# Antibody edits at the surface of a Psychrobacter RsiV family protein

The target was an RsiV family protein from Psychrobacter, possibly one domain of it: MLQSGKKPQVKALIYNAYKDWVKTVDKDVKNYEKNWPFTLSDNVTLTDKGIDIRYQHYAIAPYVYGMPVLSIPYDKLVGIIQPRFIPK

The starting antibody Fv, numbered sequentially along each chain: VH: EVQLVESGGGLVQPGGSLRLSCAASGFDLKYQTTHWVRQAPGKGLEWVASIFGLPGATSYADSVKGRFTISADTSKNTAYLQMNSLRAEDTAVYYCARESPLESDGDRRPALDYWGQGTLVTVSS VL: DIQMTQSPSSLSASVGDRVTITCRASQSIINDNLAWYQQKPGKAPKLLIYSASSLLSGVPSRFSGSRSGTDFTLTISSLQPEDFATYYCQQFLYSGAATFGQGTKVELK

Folding the sequences together gives this model.
């Protein structure tokens, strides 16, 4: 799915999505991250609007928050994922 | 050092109300899940309720839904259990416990690693 | 909801005995988030094992935990005088709730 050598760029996009998700639950993003650190998830799904990254219970949030989903729209993935995975 | 101290227990009549407090020290309650667990005299442990210190994240046992409310004041590092419409079967020692993410094979896993010493609630006419 | 059934409800044992306590889930559990606690009279419970088999730092190595399907087992390989207590299993549920087994009292024979 990724273009060659694009792992650092996709990680940065996912990290930004993580911070945006944290803002929905906490105003102090830095302190949240200290307690519930960002990590990568292998659960990646293509949707009609972008990619969704689903986290297992307890990976980036307590059990009561379930399985958080981070979303990255396709317009941010141009030049990062191979063009055949981007809907026209 | 991590400590949890419960308070607010006492004698109350059926139908009455009581508010328990769980004062936390040595950690920030805002980023941890706090549980209330009760134990009736001579009986086993029964989970009652939990709250993550950020808003909107609570859970309750069926036996207390609609009667008990768990809350937290993160500025005071304290969780609360408001108990209304109390019944004789609510008589118990009430513990608060901290749920911590502990390391297991590179993952984070929940456990109730710190407990207070409990506060007794007696519901009797 | 998942119910946790412990067996036996009580047992008598001598110092040095191997003790096995079982906790069975009423449904398939898709995670290993089961913990074991020790409780002595008049005291709060104390965590021994989390994530089914992970030993908490500072807990003696004679305690171990394992899982087979819906059965979770706590084993004390050589019972010591300080191990006479009541033991509880506890499962974390995906709802954020928890559930405890009924407890197993380990008594001196």
């Amino acid at each position: 799915m990724l273009q060659s050598g694009k792992k650092p760029q996709v990680k940065a996009l996912i990290y930004n999505a993580y911070k945006d998700w944290v803002k929905t639950v906490d105003k102090d993003v830095k302190n949240y991250e200290k307690n519930w650190p960002f990590t990568l998830s292998d659960n990646v799904t293509l949707t009609d609007k972008g990619i969704d990254i689903r986290y297992q219970h307890y990976a980036i949030a307590p059990y009561v928050y379930g399985m958080p989903v981070l979303s990255i729209p396709y317009d941010k993935l141009v030049g990062i994922i191979q063009p055949r995975f981007i809907p026209k | 050092e991590v400590q949890l101290v419960e308070s607010g227990g006492g004698l109350v009549q059926p139908g009455g109300s009581l508010r328990l407090s769980c004062a936390a020290s040595g950690f920030d309650l805002k980023y941890q899940t706090t549980h209330w667990v009760r134990q009736a005299p001579g009986k086993g442990l029964e989970w009652v309720a939990s709250i993550f210190g950020l808003p909107g994240a609570t859970s309750y046992a069926d036996s207390v839904k609609g009667r008990f409310t768990i809350s937290a004041d993160t500025s005071k590092n304290t969780a609360y259990l408001q108990m209304n419409s109390l019944r004789a079967e609510d008589t118990a020692v009430y513990y608060c416990a901290r749920e911590s993410p502990l390391e297991s094979d590179g993952d984070r896993r929940p456990a109730l690693d710190y407990w207070g010493q409990g506060t007794l609630v007696t519901v009797s006419s | 909801d998942i119910q946790m059934t412990q067996s036996p409800s009580s047992l008598s044992a001598s110092v040095g005995d191997r003790v096995t306590i079982t906790c069975r889930a009423s449904q398939s559990i898709i995670n290993d988030n089961l913990a074991w606690y020790q409780q002595k009279p008049g005291k709060a419970p104390k965590l021994l094992i989390y994530s089914a088999s992970s030993l908490l730092s500072g807990v003696p190595s004679r305690f171990s935990g394992s899982r087979s399907g819906t059965d979770f087992t706590l084993t004390i390989s050589s019972l010591q005088p300080e191990d006479f207590a009541t033991y509880y299993c506890q499962q974390f549920l995906y709802s954020g709730a928890a559930t405890f087994g009924q407890g197993t009292k380990v008594e001196l024979k």

Nothing was measured in a laboratory; every structure and outcome was computed.

## CDR-H2 and the CDR3 loops

Round 1 made heavy-chain Phe52Leu + Ala57Val in CDR-H2. Phe52 had rested against target Trp36, Pro62 and Tyr65, and Ala57 against Val64 and Tyr65. Carrying these edits, the binder was predicted to bind worse than the template, the best design so far. Leu52 traded Trp36 for Val64, and Val57 lost Tyr65. Leucine may have filled this aromatic patch less well than a ring.

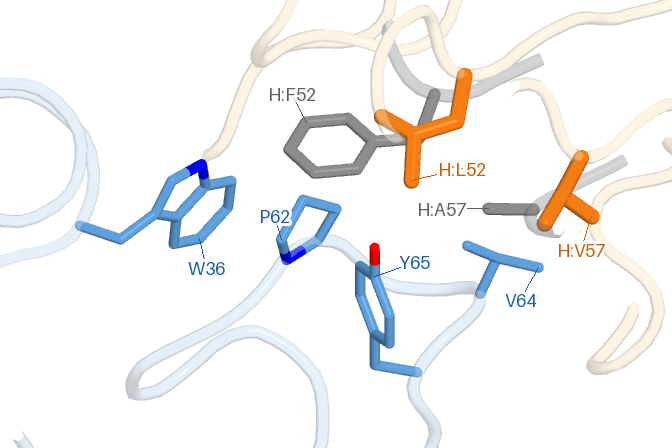
Heavy-chain Phe52Leu + Ala57Val beside target Trp36, Pro62, Val64 and Tyr65, with old side chains gray, new ones orange and target residues blue. Dashes in these pictures mark polar contacts in a single prediction; a bond that most other predictions lack is treated as absent in the text.

Round 2 combined heavy-chain Phe52Met + Ser100Met, replacing the same ring and a CDR-H3 serine that grazed target Tyr58. These edits were expected to lower affinity sharply. No reliable binding arrangement emerged, so contacts could not explain the loss.

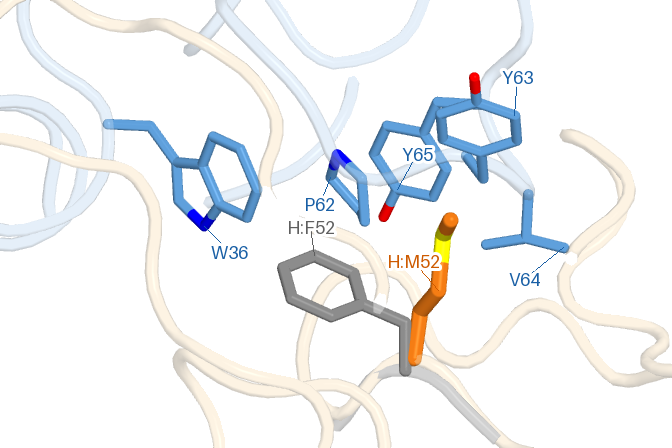
Heavy-chain Phe52Met, laid onto the template's pose, near target Trp36, Pro62 and Tyr65.

Round 3 paired heavy-chain Pro101Ile + light-chain Tyr94Val. Pro101 had lain against target Tyr58, and Tyr94, in CDR-L3, against His57 and Tyr63. Given these edits, the variant was expected to fall short of the template. Ile101 added Trp36, but Val94 lost His57 and heavy-chain Pro110 left Tyr63. Removing a rigid proline may have unsettled CDR-H3.

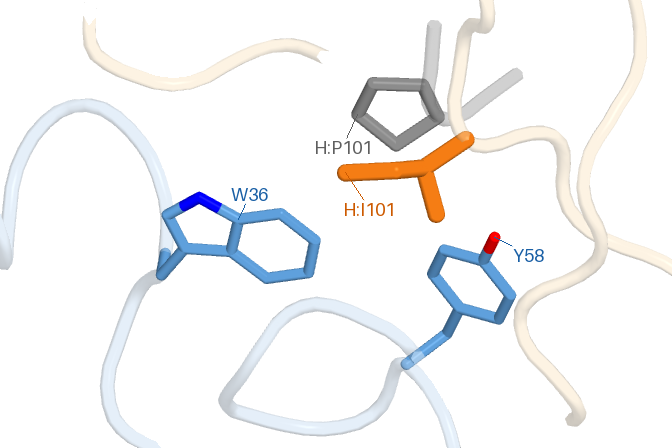
Heavy-chain Pro101Ile beside target Trp36 and Tyr58.

Round 4 tried light-chain Tyr94Ser + Ser95Arg, replacing that tyrosine and a neighbor with no steady target contact. In this binder, the pair left predicted binding about the same. Ser94 only brushed target His57, while Arg95 skimmed His57 and Tyr63 through Gly66. The tyrosine ring thus appeared dispensable, although arginine may have compensated.

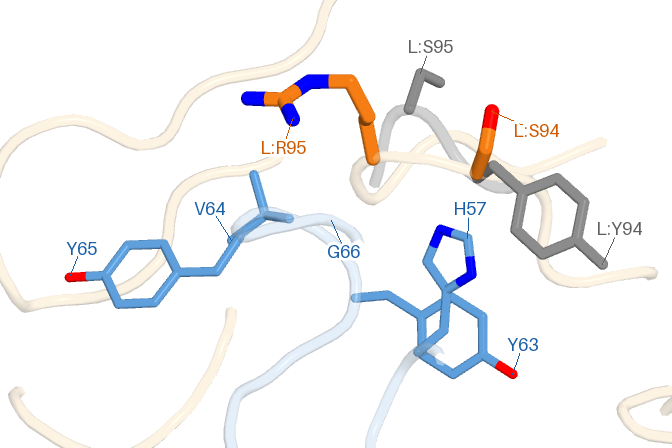
Light-chain Tyr94Ser + Ser95Arg near target His57 and Tyr63 through Gly66.

Round 5 made heavy-chain Pro101Val + Arg108Ile in CDR-H3. Pro101 had touched target Tyr58; Arg108 had hydrogen-bonded to the Asn35 backbone and leaned on Trp36. For this variant, the interface was predicted to bind far worse, and its geometry was uncertain. Isoleucine cannot supply arginine's side-chain hydrogen bond, but losing the proline could also have mattered.

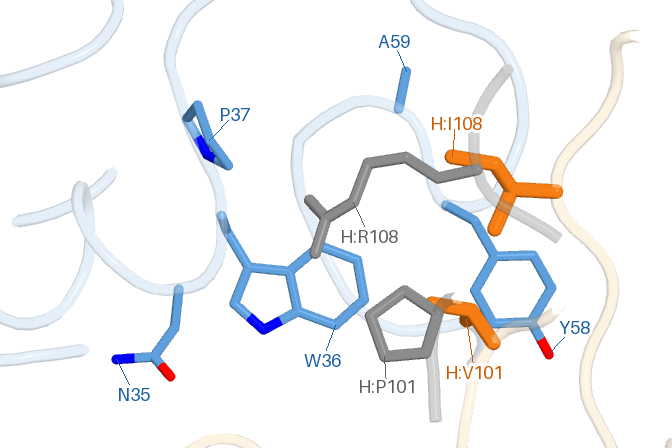
Heavy-chain Pro101Val + Arg108Ile near target Asn35, Trp36 and Tyr58.

## The heavy-chain loops and the light-chain edge

Round 6 introduced heavy-chain Tyr31Val + Ala57Trp. Tyr31, in CDR-H1, had hydrogen-bonded to target Asp26 and nestled against Asn31, Tyr32 and Asn35; Ala57 had met Val64 and Tyr65. Carrying the pair, the binder was predicted to bind worse than the template. Val31 retained a backbone hydrogen bond to Trp36 but lost Asp26 and Asn31, probably for lack of reach and a hydroxyl. Trp57 found no new partners despite its bulk.

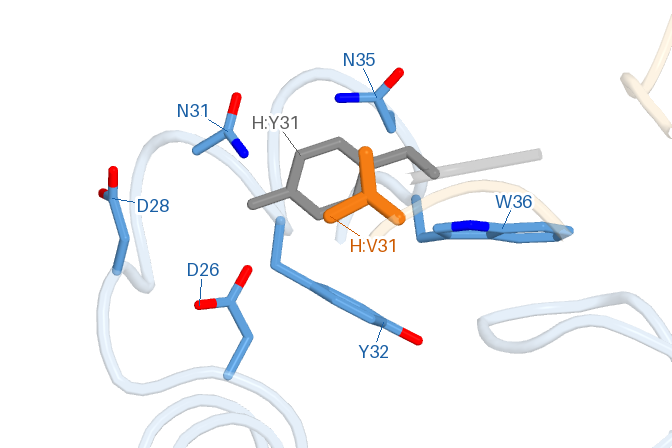
Heavy-chain Tyr31Val near target Asp26, Asn31, Tyr32 and Asn35.

Round 7 tested heavy-chain Glu99Phe + light-chain Tyr94Thr. Glu99, in CDR-H3, had hydrogen-bonded to target Tyr58, and Tyr94 had contacted His57 and Tyr63. The edits were expected to lower affinity. Thr94 kept both partners, whereas Phe99 lay against Tyr58 and Tyr63 without the hydrogen bond. Heavy-chain Phe52 lost Trp36 and Tyr65, suggesting that the added ring disturbed nearby packing.

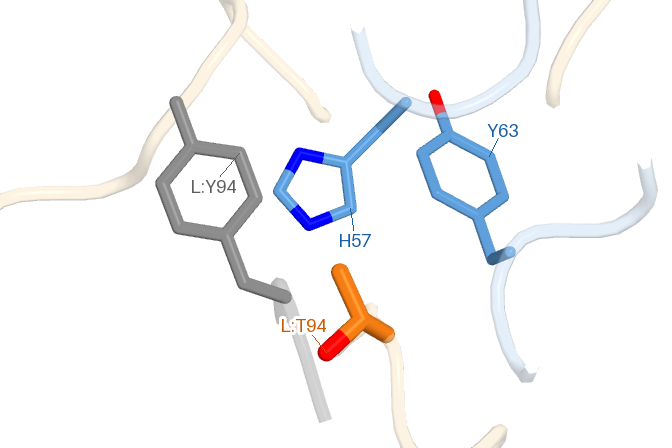
Light-chain Tyr94Thr beside target His57 and Tyr63.

Round 8 combined heavy-chain Phe52Trp + light-chain Asn33Asp + Tyr94Ser. Phe52 had contacted target Trp36, Pro62 and Tyr65; Asn33, in CDR-L1, had hydrogen-bonded to Tyr63; and Tyr94 had met His57 and Tyr63. Given these edits, the variant was expected to surpass the template, and replaced it. Trp52 gave up Trp36 but spanned Val25, Tyr32, Ala61, Pro62 and Tyr65. Asp33 kept the hydrogen bond and also pressed against Tyr63, while Ser94 merely grazed its partners. The broader indole ring plausibly helped, though no edit was isolated.

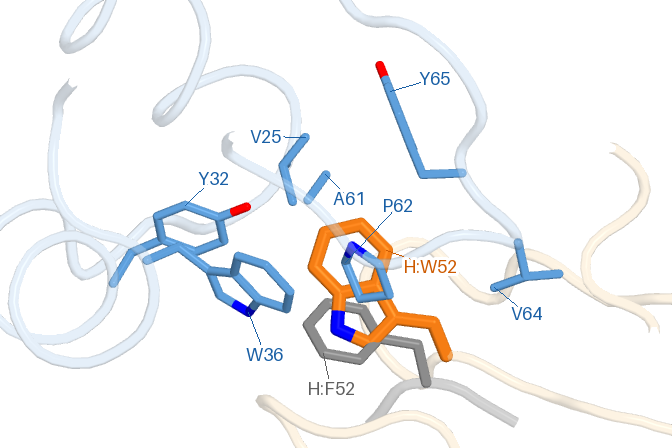
Heavy-chain Phe52Trp among target Val25, Tyr32, Trp36, Ala61, Pro62 and Tyr65.

Round 9 made heavy-chain Pro55Val + light-chain Ser94Thr. Pro55, in CDR-H2, had rested on target Tyr65, and Ser94 had brushed His57 and Tyr63. In this binder, the edits boosted predicted binding, and both entered the template. Val55 reached Val25 as well as Tyr65, and Thr94 settled against His57 and Tyr63. Each branched side chain may have filled a small gap.

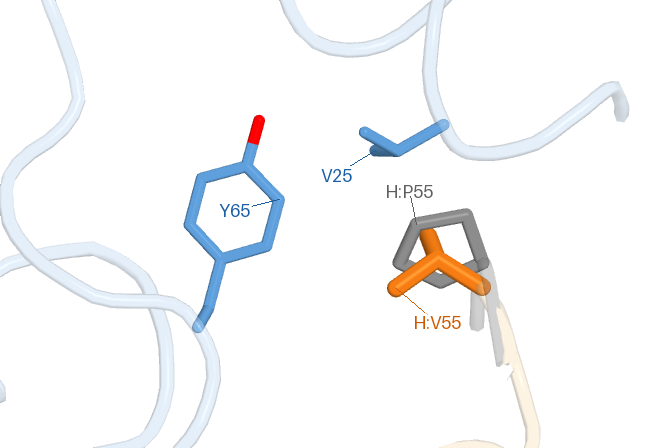
Heavy-chain Pro55Val beside target Val25 and Tyr65.

Round 10 tried heavy-chain Leu54Thr + light-chain Asn31Ile. Leu54, in CDR-H2, had touched target Val25, Asp26 and Tyr32; Asn31, in CDR-L1, had hydrogen-bonded to Tyr63. For this variant, the interface was predicted to bind worse. Thr54 kept the same neighbors, but Ile31 made no lasting contact. The missing hydrogen bond was a likely cost, perhaps alongside threonine's smaller nonpolar surface.

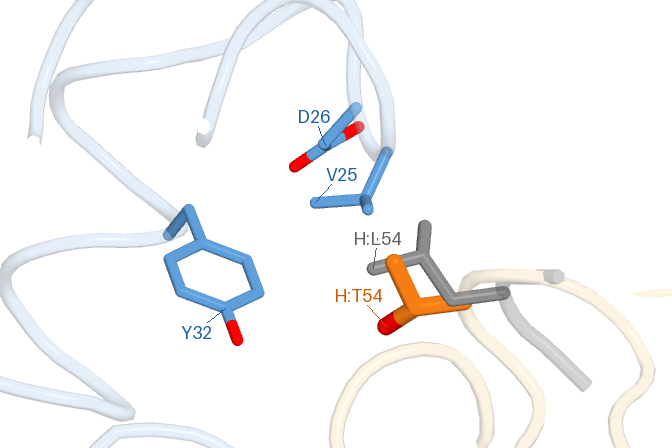
Heavy-chain Leu54Thr beside target Val25, Asp26 and Tyr32.

## Around target Tyr58 and the neighboring surfaces

Round 11 made heavy-chain Ser59Ala + Glu99Asp. Ser59, in CDR-H2, had grazed target Val64, and Glu99 had hydrogen-bonded to Tyr58. Carrying these edits, the binder was predicted to bind better, and became the template. Both positions kept their contacts. Backbone hydrogen bonds formed between heavy-chain Ser100 and Tyr58 and between light-chain Thr94 and His57, although Thr94 left Tyr63 and heavy-chain Lys30 lost its salt bridge to Asp26. The shorter acid may have let the loops sit closer.

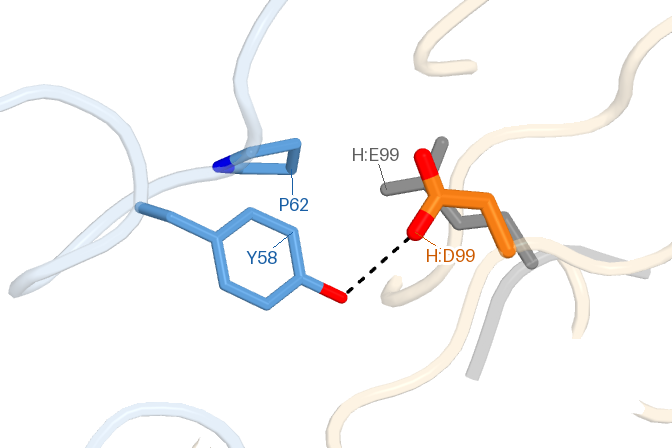
Heavy-chain Glu99Asp near target Tyr58 and Pro62.

Round 12 tested heavy-chain Trp52Phe + Pro101Ala. Trp52 had covered target Tyr32, Ala61, Pro62 and Tyr65, and Pro101 had touched Tyr58. The pair was expected to lower affinity. Phe52 retained only Pro62 and Tyr65. Ala101 gained a backbone hydrogen bond to Tyr58 as heavy-chain Ser100 lost its own. Reduced ring coverage and a looser loop were both plausible causes.

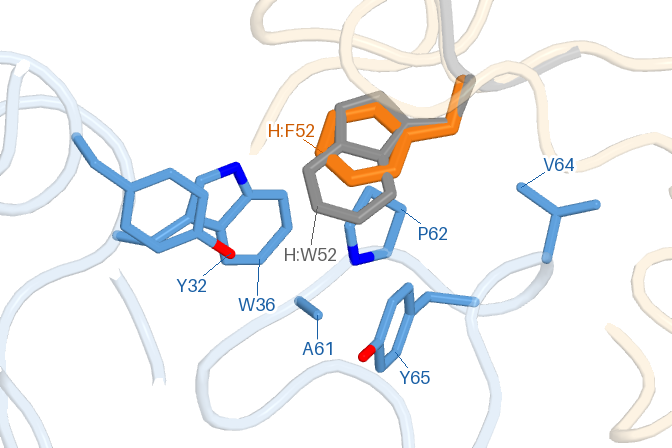
Heavy-chain Trp52Phe near target Tyr32, Ala61, Pro62 and Tyr65.

Round 13 combined light-chain Asp33Val + Phe92Leu + Gly96Phe. Asp33 had hydrogen-bonded to target Tyr63; in CDR-L3, Phe92 had leaned on Tyr63 and Gly96 had skimmed Tyr63 and Val64. Given these edits, the variant was expected to fall far short of the template. Val33 lost the hydrogen bond, Leu92 met Tyr58 and Tyr63, and Phe96 reached His57, Tyr63 and Gly66. Heavy-chain Ser100 lost its backbone bond to Tyr58, and Pro101 came away from that residue. New nonpolar contacts apparently could not replace the original fit.

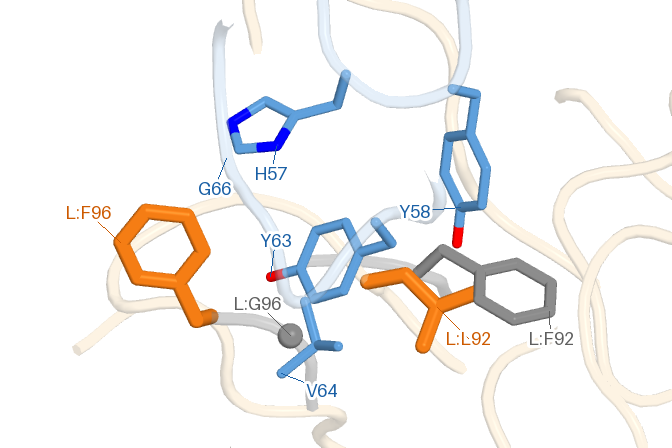
Light-chain Phe92Leu + Gly96Phe near target His57, Tyr58, Tyr63 and Gly66.

Round 14 introduced heavy-chain Tyr31Phe + Leu54Gln. Tyr31 had hydrogen-bonded to target Asp26 and Asn31, and Leu54 had rested against Val25, Asp26 and Tyr32. In this binder, the edits reduced predicted binding. Phe31 kept most of the packing but neither of those bonds. Gln54 hydrogen-bonded to Asp26 and the Val25 backbone but lost Tyr32. The new polar contacts seemingly did not repay the loss of the hydroxyl and the leucine.

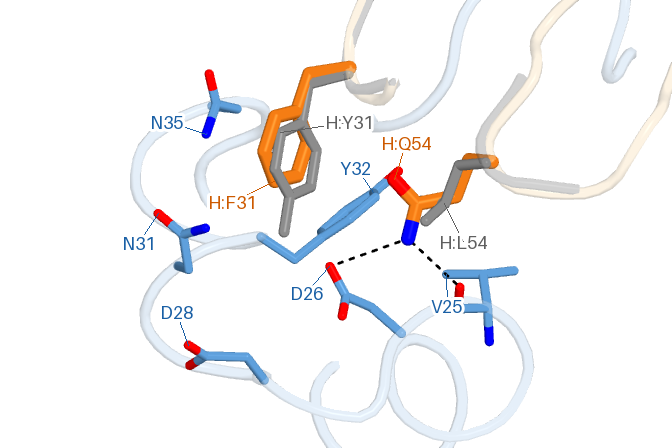
Heavy-chain Tyr31Phe + Leu54Gln near target Val25, Asp26, Asn31 and Tyr32.

Round 15 made heavy-chain Asp99Val + Ser100Ile. Both old residues had hydrogen-bonded to target Tyr58, Ser100 through a backbone bond. For this variant, the interface was predicted to bind about the same, and the template was kept. Both bonds vanished, but heavy-chain Gln32 formed one to Tyr58, possibly compensating. This suggested that the trouble in round 7 was more than a missing hydrogen bond.

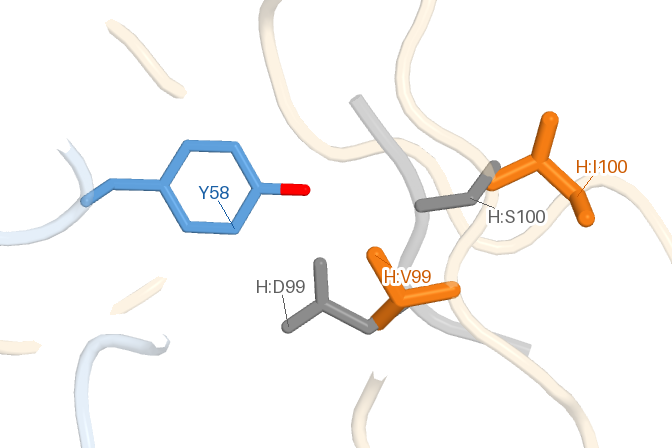
Heavy-chain Asp99Val + Ser100Ile beside target Tyr58.

Round 16 paired heavy-chain Arg109Leu + light-chain Ile30Asp. Arg109, in CDR-H3, had brushed target His57, Tyr58 and Tyr63; Ile30, in CDR-L1, had no steady contact. Carrying the pair, the binder was predicted to bind worse than the template. Leu109 gained a backbone hydrogen bond to Tyr58, and Asp30 stayed clear of the target. The contacts did not explain the decline.

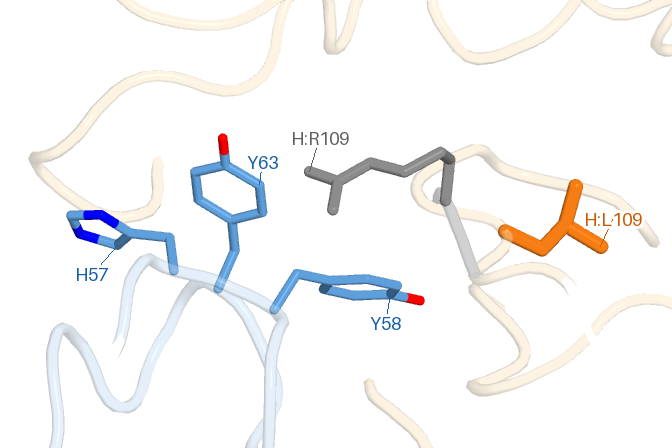
Heavy-chain Arg109Leu near target His57, Tyr58 and Tyr63.

Round 17 tried heavy-chain Pro110Ile + light-chain Phe92Ile. Pro110, in CDR-H3, had lain against target Tyr58 and Tyr63, and Phe92 against Tyr63. The edits were expected to lower affinity greatly. Both isoleucines kept those partners, but heavy-chain Arg108 lost its bond to the Asn35 backbone and light-chain Asp33 no longer packed against Tyr63. The original rings may have held the surrounding loops in shape.

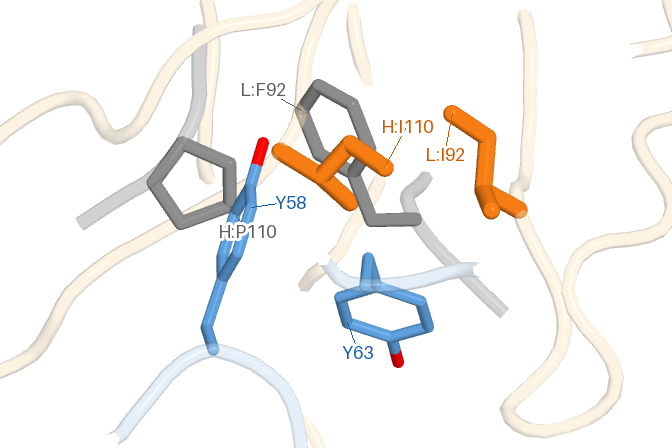
Heavy-chain Pro110Ile + light-chain Phe92Ile beside target Tyr58 and Tyr63.

## The whole interface

The best design came from round 11 and carried heavy-chain Phe52Trp + Pro55Val + Ser59Ala + Glu99Asp and light-chain Asn33Asp + Tyr94Thr. It had a confidently modelled interface and was predicted to bind far better than the starting antibody.

Its sequence was: VH: EVQLVESGGGLVQPGGSLRLSCAASGFDLKYQTTHWVRQAPGKGLEWVASIWGLVGATAYADSVKGRFTISADTSKNTAYLQMNSLRAEDTAVYYCARDSPLESDGDRRPALDYWGQGTLVTVSS VL: DIQMTQSPSSLSASVGDRVTITCRASQSIINDDLAWYQQKPGKAPKLLIYSASSLLSGVPSRFSGSRSGTDFTLTISSLQPEDFATYYCQQFLTSGAATFGQGTKVELK

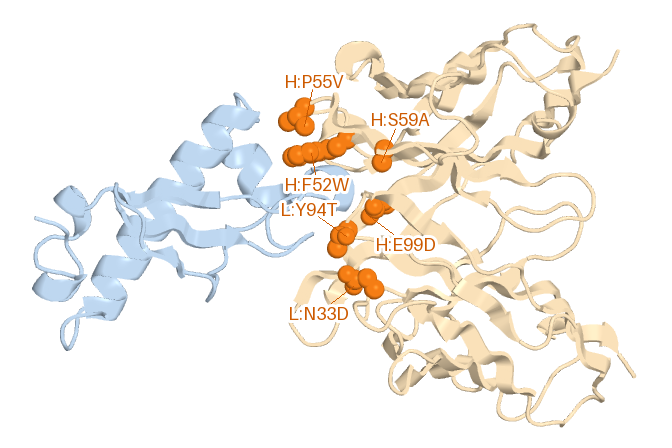
The final complex, with the target pale blue, the binder pale orange and side chains that differ from the start as orange spheres.

Because edits always came in groups, preferences at single positions remained inferences. The predictions favored a broad aromatic at heavy-chain 52, with tryptophan covering target Tyr32, Ala61, Pro62 and Tyr65. Nonpolar heavy-chain Leu54 and Val55 extended that patch to target Val25, while Ala57 stayed small. Heavy-chain Tyr31 offered both a ring for packing and a hydroxyl for target Asp26 and Asn31.

Around target Tyr58 and Tyr63, the predictions favored keeping heavy-chain Pro101 and Pro110 and light-chain Phe92, with hydrogen-bonding side chains at light-chain 31 and 33. Heavy-chain Arg108 supplied a bond to the target Asn35 backbone. Compact residues suited heavy-chain 99 and light-chain 94, where the best design had aspartate and threonine.

The predictions argued against shrinking the ring at heavy-chain 52, replacing the CDR-H3 prolines, adding bulk at heavy-chain 57 or 99, and trading the hydrogen bonds to target Tyr63 for nonpolar side chains.